# Designing a minibinder for [ribosomal protein bS18]-alanine N-acetyltransferase

Target, from Gammaproteobacteria: MIRAAQQSDLEAIMQVEQAAHSHPWAASIMQRYLEKPDVCWVLEYQQRVVAHAVVSVIADQAELLTIAVHPDYQGQGFGKQMAQQVIAVANAASAEQLFLEVRESNASAIALYELLGFCETGRRRNYYPTSGGREDALLFALPLL

Starting binder: QLREIRREIREELMELYERFKDDPNRGEDDDDEEFIELLRRFLRNGNVDDLRRLIRKAERDMGFPVAPILRAIKRRVLREDPDFFEER

A model of the two together, with the target as the first chain:
Amino acid sequence: MIRAAQQSDLEAIMQVEQAAHSHPWAASIMQRYLEKPDVCWVLEYQQRVVAHAVVSVIADQAELLTIAVHPDYQGQGFGKQMAQQVIAVANAASAEQLFLEVRESNASAIALYELLGFCETGRRRNYYPTSGGREDALLFALPLL
Amino acid sequence: QLREIRREIREELMELYERFKDDPNRGEDDDDEEFIELLRRFLRNGNVDDLRRLIRKAERDMGFPVAPILRAIKRRVLREDPDFFEER
């Protein structure tokens, strides 16, 4: 179900990204991360890519850079499964911790991260664009063992 | 040994540089601009003095995700050369 992404997944990943995010990554950016081993991950459901995540590890510090579930498949636990896979990837890389940013308005994602043991560590003012302006990002960290 | 640690650090910092370039939400911030310029300089020339400046800038002025990354690099550097930041 969840597997490492390949270059051939780029089109499917971008369809999810564009459907799920109001301000999606450019395809060229996603393509660069797909070139790196064990960085991009997809969830297949009924032979479709319905979710993806990008996790980067630099100097033993892991970061969840983006995560998306296609809107038609949300509310079915796929976001949790992807987040759990990201944690597993960070652990396999022996990362000291896993960081992420999340829109302050994204209550369901915040609740999920808190359930998984993430703690809020800060805030970036006006980090994310919105239709009418900008909103803050909340910064979360999960210590790993 | 020392060459291998420097090579690993350059690779890690190149990845951090790409992270900055690829962040669609990055705004204009004087600290970010200064850090990117120091980072670009170090990546171009490999100068140890520029690495010192980069680590010091990160500790002084930068936050997530730069600060924890550079802190981890600093620990690794100090393990190999405890006097790395003691200049003349």

Every structure here, and every gain, loss or lack of effect, is a computational estimate rather than a measurement.

## Glu18Leu/Phe64Tyr

Changing the binder by Glu18Leu/Phe64Tyr gives a large predicted loss against the starting design, which is kept. Glu18, in the binder's first helix, has no stable contact. Its loop residue Phe64 lies against target Glu63, Phe99, Glu101 and Leu139, with a backbone hydrogen bond to Arg124. The added hydroxyl may fit poorly there, but the model cannot place the new binder reliably.

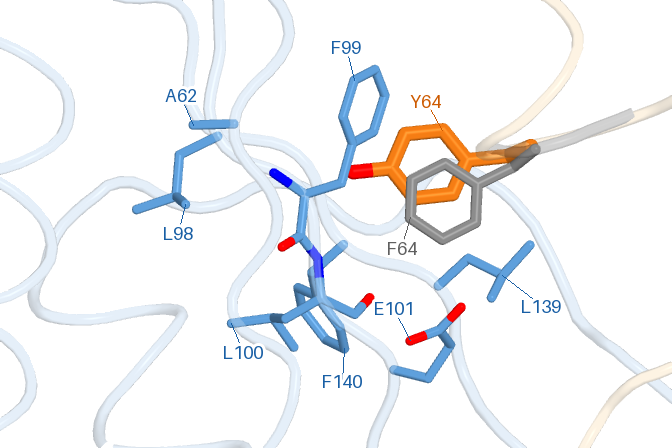
Phe64Tyr overlaid on the earlier complex near target Phe99, Glu101 and Leu139, with the old side chain gray, the new one orange and target residues blue. Here and below, any dashes link polar atoms that lie close in one sampled model; only those that persist from model to model count as bonds in the text.

## Phe20Met/Asp23Val

Predicted binding is improved by Phe20Met/Asp23Val, making this the best design so far. Binder position 20 stays off the target. In the following loop, Asp23 hydrogen-bonds to target Tyr127, whereas Val23 rests against target Trp25, a plausible hydrophobic match. Binder Asp22 also reaches target Tyr33 and binder Arg26 meets target Tyr127, while binder Arg19 loses its salt bridge to target Glu101. Both changes carry forward, their separate shares unknown.

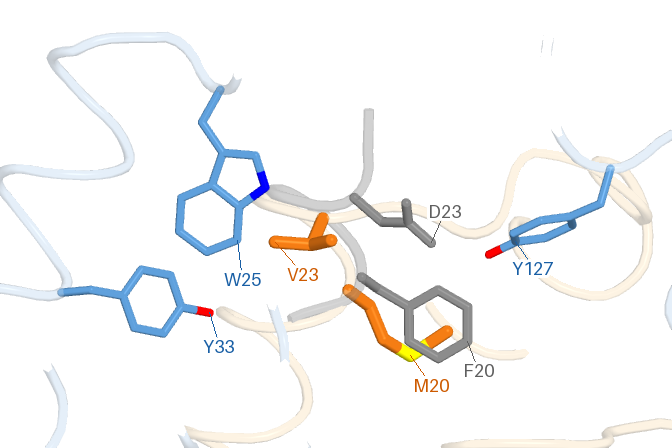
Asp23Val and Phe20Met with target Trp25, Tyr33 and Tyr127.

## Gly27Asn/Pro68Ala

With Gly27Asn/Pro68Ala, the binder is much less likely to bind, by the model. Loop position 27 makes no lasting contact either way. Pro68, in the fourth helix, sits against target Gln61 and Phe99, but the binder now docks differently and Ala68 only grazes target Thr121 and Leu139. Losing glycine's backbone freedom or proline's ring could be responsible.

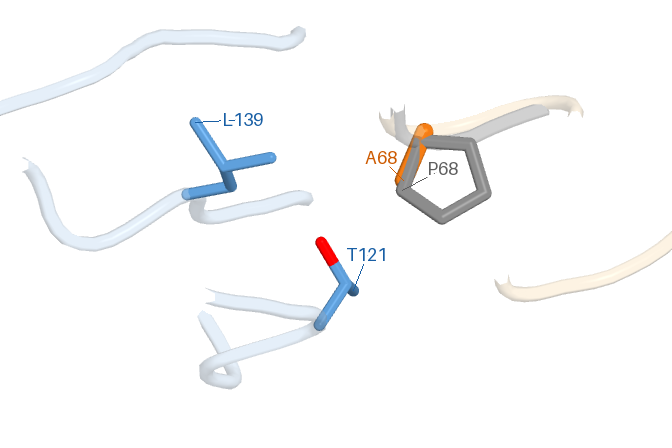
Pro68Ala near target Thr121 and Leu139, with the old binder overlaid on the new placement.

## Gly27Asn/Phe64Gly

Gly27Asn/Phe64Gly is strongly disfavored by the calculation. The binder relocates, and neither new residue holds the target. Glycine removes the ring that covered target Phe99 and Leu139, a likely cost, though Asn27 may contribute too.

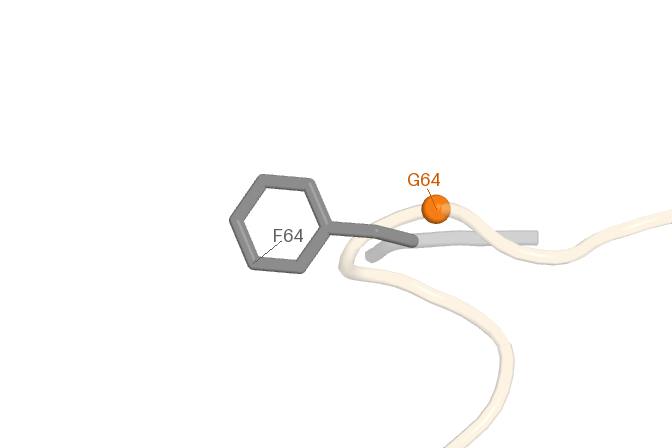
Phe64Gly, with the old binder overlaid on the new placement and no target residue close enough to draw.

## Asn25Gly/Arg26Val

Asn25Gly/Arg26Val is expected to hurt considerably. In the binder's loop, Asn25 only brushes the target, while Arg26 lies along target Tyr127 and Pro129. Both replacements lose contact as the binder moves elsewhere. Short, branched valine probably cannot match arginine's reach.

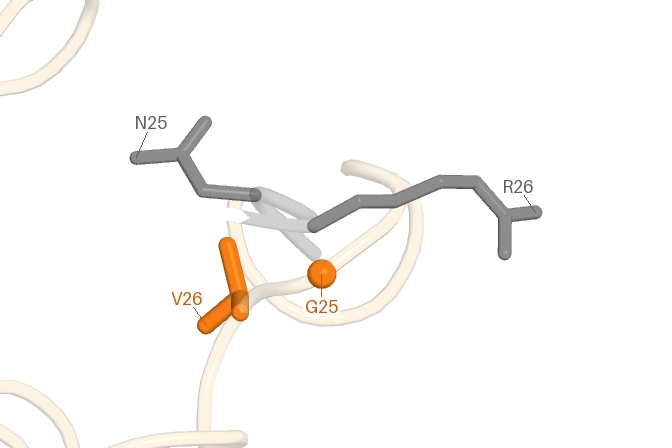
Arg26Val and Asn25Gly, with the old binder overlaid on the new placement and no target residue in range.

## Arg26Val/Pro68Ala

A large predicted loss follows Arg26Val/Pro68Ala. In another altered docking, binder Val26 is off the target and Ala68 makes only glancing contact with target Thr121 and Leu139. Valine has now fared badly with two different partners, which casts suspicion on losing Arg26 without isolating it.

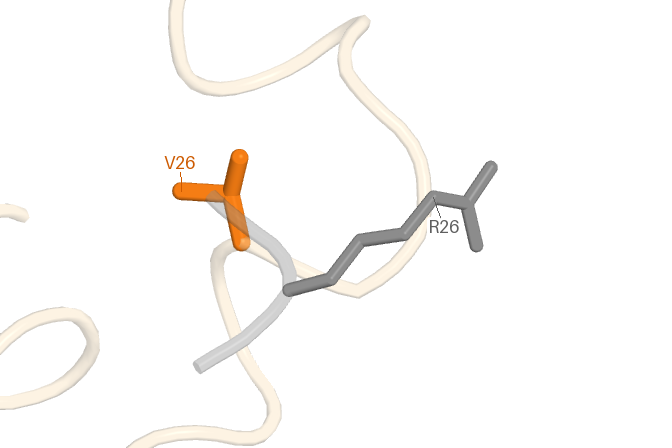
Arg26Val, with the old binder overlaid on the new placement and no target residue nearby.

## Pro65Ile/Ile69Glu

Predicted binding is sharply reduced by Pro65Ile/Ile69Glu, and no reliable complex emerges. Both sit in the binder's fourth helix, where Pro65 skims target Glu63 and Arg124, and Ile69 presses against target Ile58 and Gln61. Putting a charge beside Ile58 is plausibly costly, and replacing proline may also disturb the start of the helix.

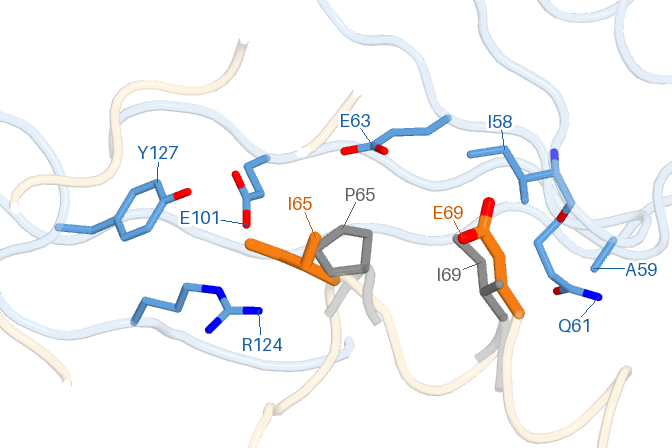
Ile69Glu and Pro65Ile overlaid on the earlier complex, near target Ile58, Gln61 and Glu63.

## Glu15Val/Ala72Val

The calculation strongly disfavors Glu15Val/Ala72Val and leaves the binder's position uncertain. Glu15, in the first helix, forms a salt bridge with target Lys36 and leans on target Ile58. Valine cannot supply that charge. In the fourth helix, valine might also crowd the place where binder Ala72 meets target Ala59 and Gln61.

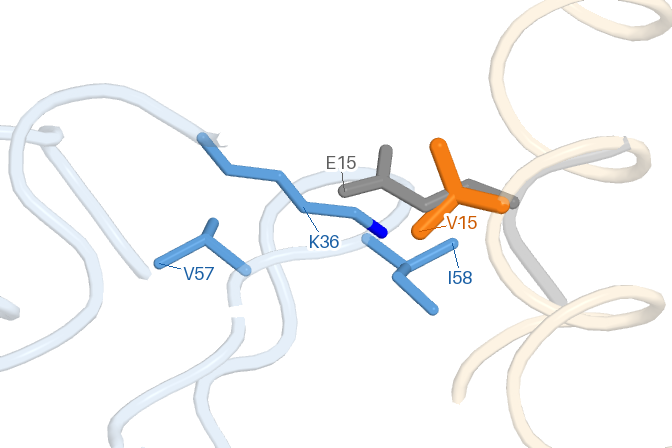
Glu15Val overlaid on the earlier complex, beside target Lys36, Val57 and Ile58.

## Glu15Gln/Arg76Gln

Glu15Gln/Arg76Gln makes the design far less likely to bind, by the model. The binder docks another way, with Gln15 off the target and Gln76 hydrogen-bonded to target Arg124, whereas Arg76 only grazed target Ala59. Glutamine keeps glutamate's length, so the missing charge opposite target Lys36 is a reasonable suspect.

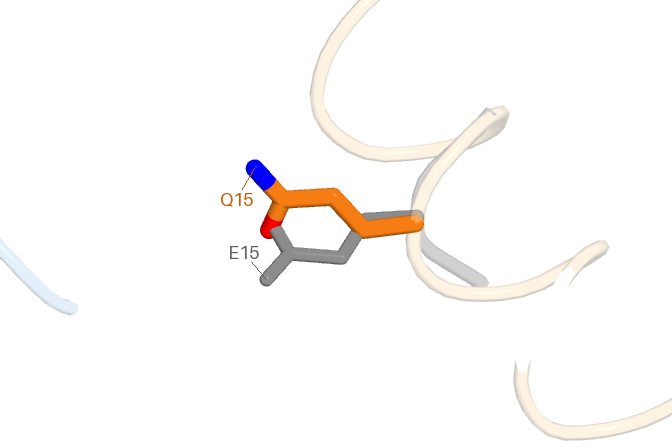
Glu15Gln, with the old binder overlaid on the new placement and no target residue close by.

## Arg26Gly/Phe64Gly

For Arg26Gly/Phe64Gly, the predicted loss is large. The binder loses the side chains that met target Tyr127 and Phe99, respectively, and settles differently with neither glycine engaged. Both lost packing and looser loops could contribute.

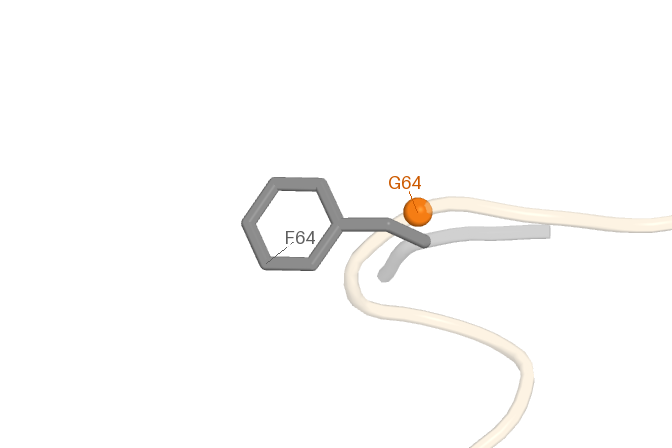
Phe64Gly, with the old binder overlaid on the new placement and no target residue within drawing distance.

## Asp22Glu/Phe64Tyr

Asp22Glu/Phe64Tyr greatly reduces predicted binding. In the binder's first helix, Glu22 keeps the salt bridge to target Arg32 but loses aspartate's packing against target Ile29 and Tyr33. Binder Tyr64 retains target Phe99, Leu139 and Arg124 but leaves Glu63 and Glu101. The binder shifts, and its Val23 parts from target Trp25. This second poor result with Tyr64 suggests that the hydroxyl is awkward here.

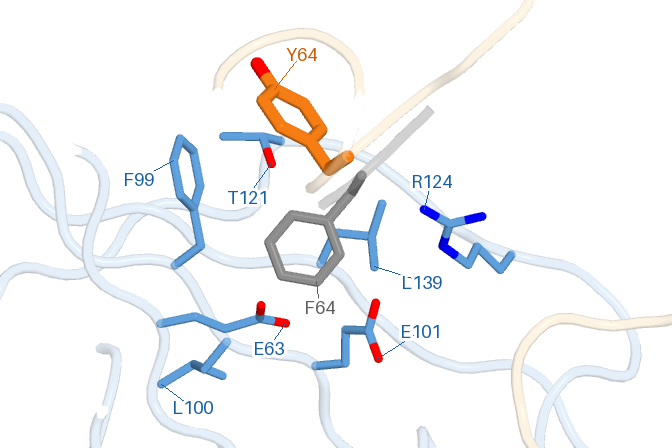
Phe64Tyr among target Glu63, Phe99, Glu101, Arg124 and Leu139.

## Glu18Asp/Asp22Pro

Glu18Asp/Asp22Pro is expected to hurt. Binder Glu18 pairs with target Lys36 in the best design so far, and Asp18 pairs with Arg32 as well. Binder Pro22, however, gives up the Arg32 salt bridge and only skims target Ile29. That loss, or proline's strain on the helix, may outweigh the new contacts.

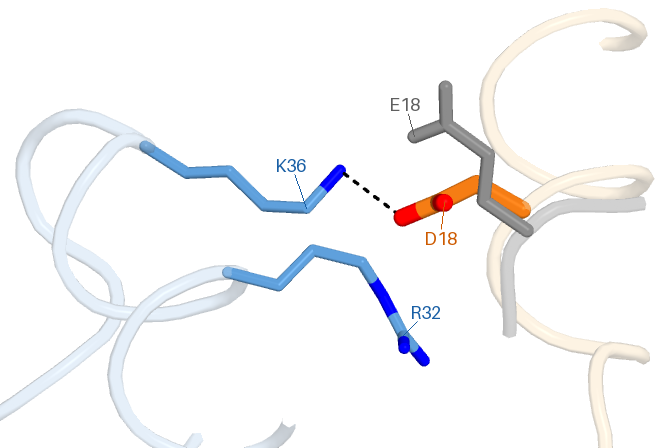
Glu18Asp with target Arg32 and Lys36.

## Leu16His/Ile73His

By the model, Leu16His/Ile73His is much less likely to bind. Binder Leu16 lightly touches target Ile58, and binder Ile73 rests on target Ala59. After the binder reorients, His16 is disengaged and His73 just reaches target Arg124. Polar rings may suit this hydrophobic patch, or the packing between the binder's helices, poorly.

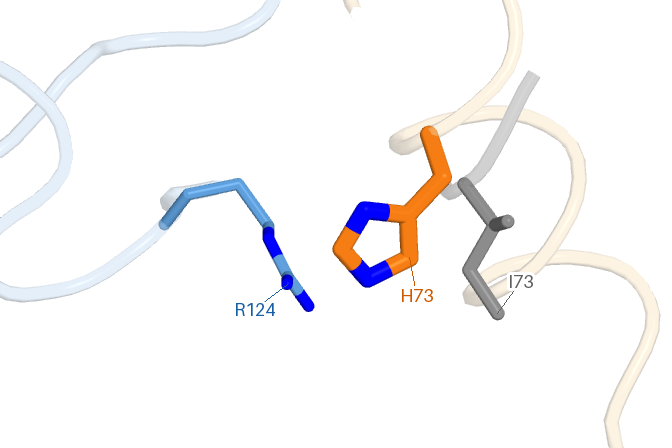
Ile73His near target Arg124, with the old binder overlaid on the new placement.

## Asn25Asp/Arg26Phe

Asn25Asp/Arg26Phe brings a steep predicted loss, with no dependable docking. Binder Asp25 adds negative charge where asparagine brushed target Glu101, and Phe26 removes the positive side chain lying along target Tyr127 and Pro129. Aromatic bulk seems no substitute for arginine, although either change could be the cause.

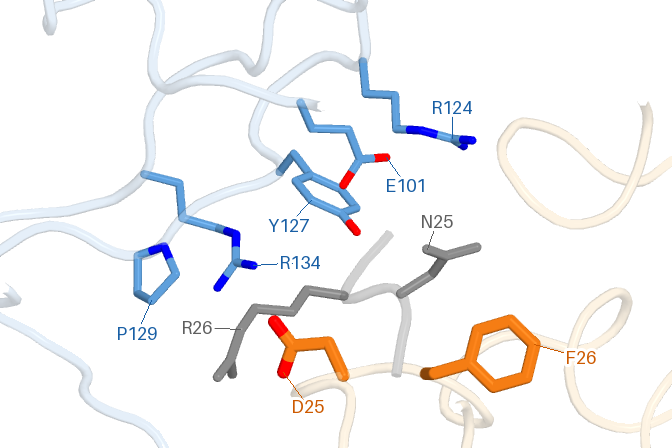
Arg26Phe and Asn25Asp overlaid on the earlier complex, near target Glu101, Tyr127 and Pro129.

## Val23Arg/Glu28Tyr

Val23Arg/Glu28Tyr is favored by the calculation and becomes the best design so far. In the binder's loop, Arg23 trades valine's contact with target Trp25 for salt bridges to target Glu63 and Glu101. Tyr28 lies against target Tyr127, where glutamate had no stable partner. Charge pairing and aromatic packing may both help. Binder Glu15 also gains a hydrogen bond to target Ser56, while binder Phe64 loses its backbone bond to target Arg124. Both changes are kept.

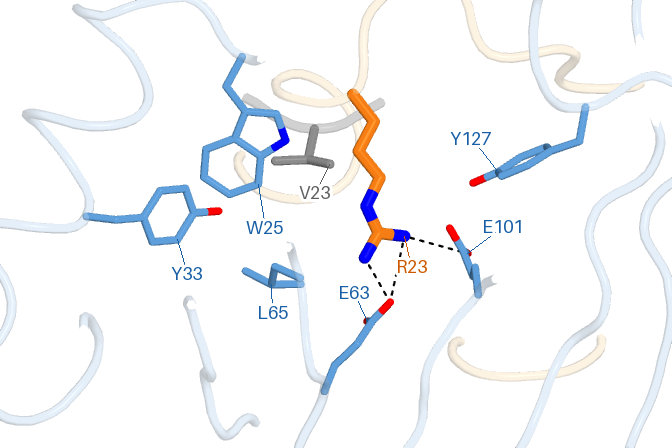
Val23Arg with target Trp25, Glu63, Glu101 and Tyr127.

## Glu15Asp/Asp32Glu

With Glu15Asp/Asp32Glu, predicted binding falls sharply. Binder Asp15 keeps target Lys36 and Ile58 but loses the hydrogen bond to Ser56. In the binder's second helix, Glu32 preserves aspartate's salt bridge to target Arg124. Binder Leu16 slips off target Ile58, and some loop contacts go. Length may matter alongside charge, but these modest differences do not fully explain the drop.

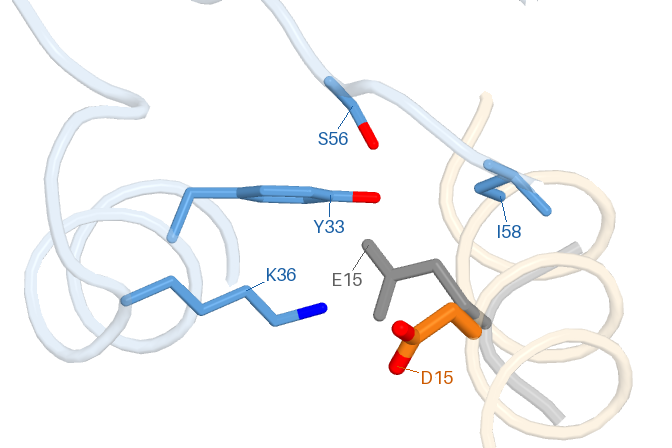
Glu15Asp with target Tyr33, Lys36, Ser56 and Ile58.

## Glu18Gln/Asp22Ser

The calculation disfavors Glu18Gln/Asp22Ser. Binder Glu18 has no stable contact in the best design so far, and Gln18 only brushes target Arg32. Binder Ser22 still meets target Ile29 but lacks aspartate's salt bridge to Arg32. Removing acids from this basic stretch of the target probably weakens the attraction.

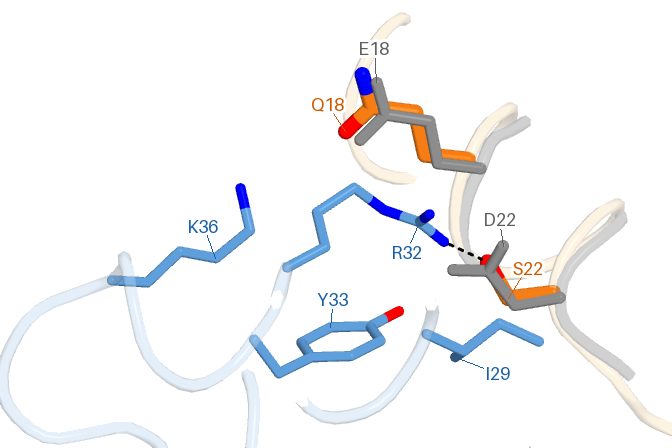
Asp22Ser and Glu18Gln with target Ile29, Arg32, Tyr33 and Lys36.

## Phe64Gln/Pro68Ala

Predicted binding is essentially unchanged by Phe64Gln/Pro68Ala, and neither change is carried forward. Binder Gln64 stays on target Phe99 while losing Thr121 and Ala141. Binder Ala68 keeps proline's contacts with target Gln61 and Phe99. Elsewhere, binder Asp29 gains a salt bridge to target Arg124 and binder Tyr28 leaves target Tyr127. In this background, neither ring appears essential.

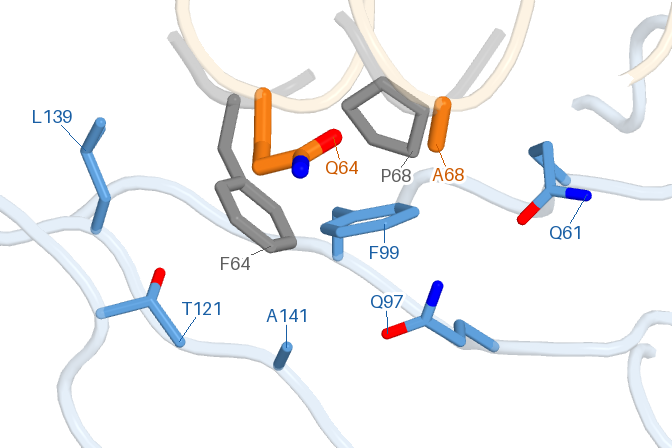
Phe64Gln and Pro68Ala with target Gln61, Phe99, Thr121 and Ala141.

## Asp22Glu/Pro68Ala

Asp22Glu/Pro68Ala yields a predicted gain, and both changes are kept. Binder Glu22 retains target Ile29 and Arg32 and adds a hydrogen bond to Tyr33, plausibly through its longer reach. Binder Ala68 preserves the packing against target Gln61 and Phe99. Binder Glu15 gains a salt bridge to target Arg32 while losing Ser56, and binder Arg26 now bonds to target Glu101 and Tyr127. Each change appeared earlier in a large predicted loss, so their effects seem to depend on the surrounding sequence.

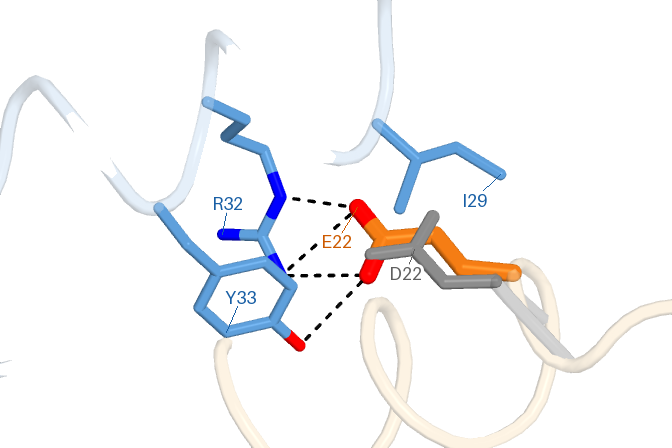
Asp22Glu with target Ile29, Arg32 and Tyr33.

## The final design

This last design is the best overall, with a confidently modelled interface and a large predicted gain over the start. It carries Phe20Met/Asp22Glu/Asp23Arg/Glu28Tyr/Pro68Ala.

Final binder: QLREIRREIREELMELYERMKERPNRGYDDDDEEFIELLRRFLRNGNVDDLRRLIRKAERDMGFPVAAILRAIKRRVLREDPDFFEER

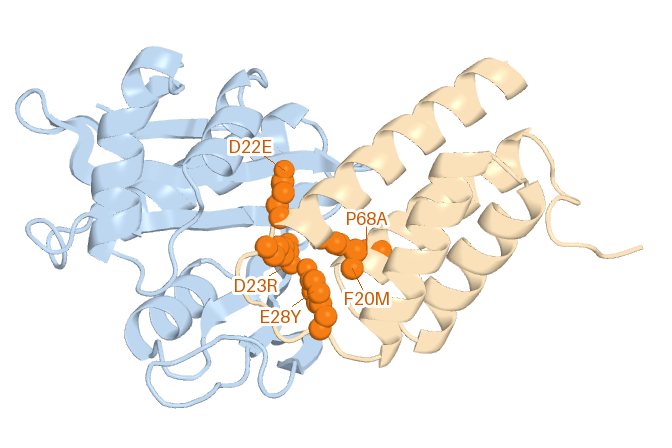
The final complex, with the target pale blue, the binder pale orange and side chains that differ from the start as orange spheres.

## What the target wants from a binder

All changes came in pairs, so individual preferences are inferences. The predictions favor acids on the binder's first helix facing target Arg32 and Lys36: glutamate at 15, and glutamate or aspartate at 22. They favor arginines at binder positions 19, 23 and 26 facing target Glu63 and Glu101, with Arg26 and aromatic Tyr28 against target Tyr127.

Across the target's strands and the adjoining loop, the favored binder places Phe64, Pro65 and a compact residue at 68 by target Phe99, and hydrophobic Ile69 by target Ile58. Glutamine at 64 is tolerated alongside Ala68. Binder Asp32 and Arg75 add salt bridges to target Arg124 and Glu96, respectively.

The predictions disfavor designs that replace binder Glu15 or Arg26, remove the acid at 22, or put asparagine at 27 or glycine or tyrosine at 64. They also suggest avoiding charged or polar replacements for binder Leu16, Ile69 and Ile73, near target Ile58 and Ala59.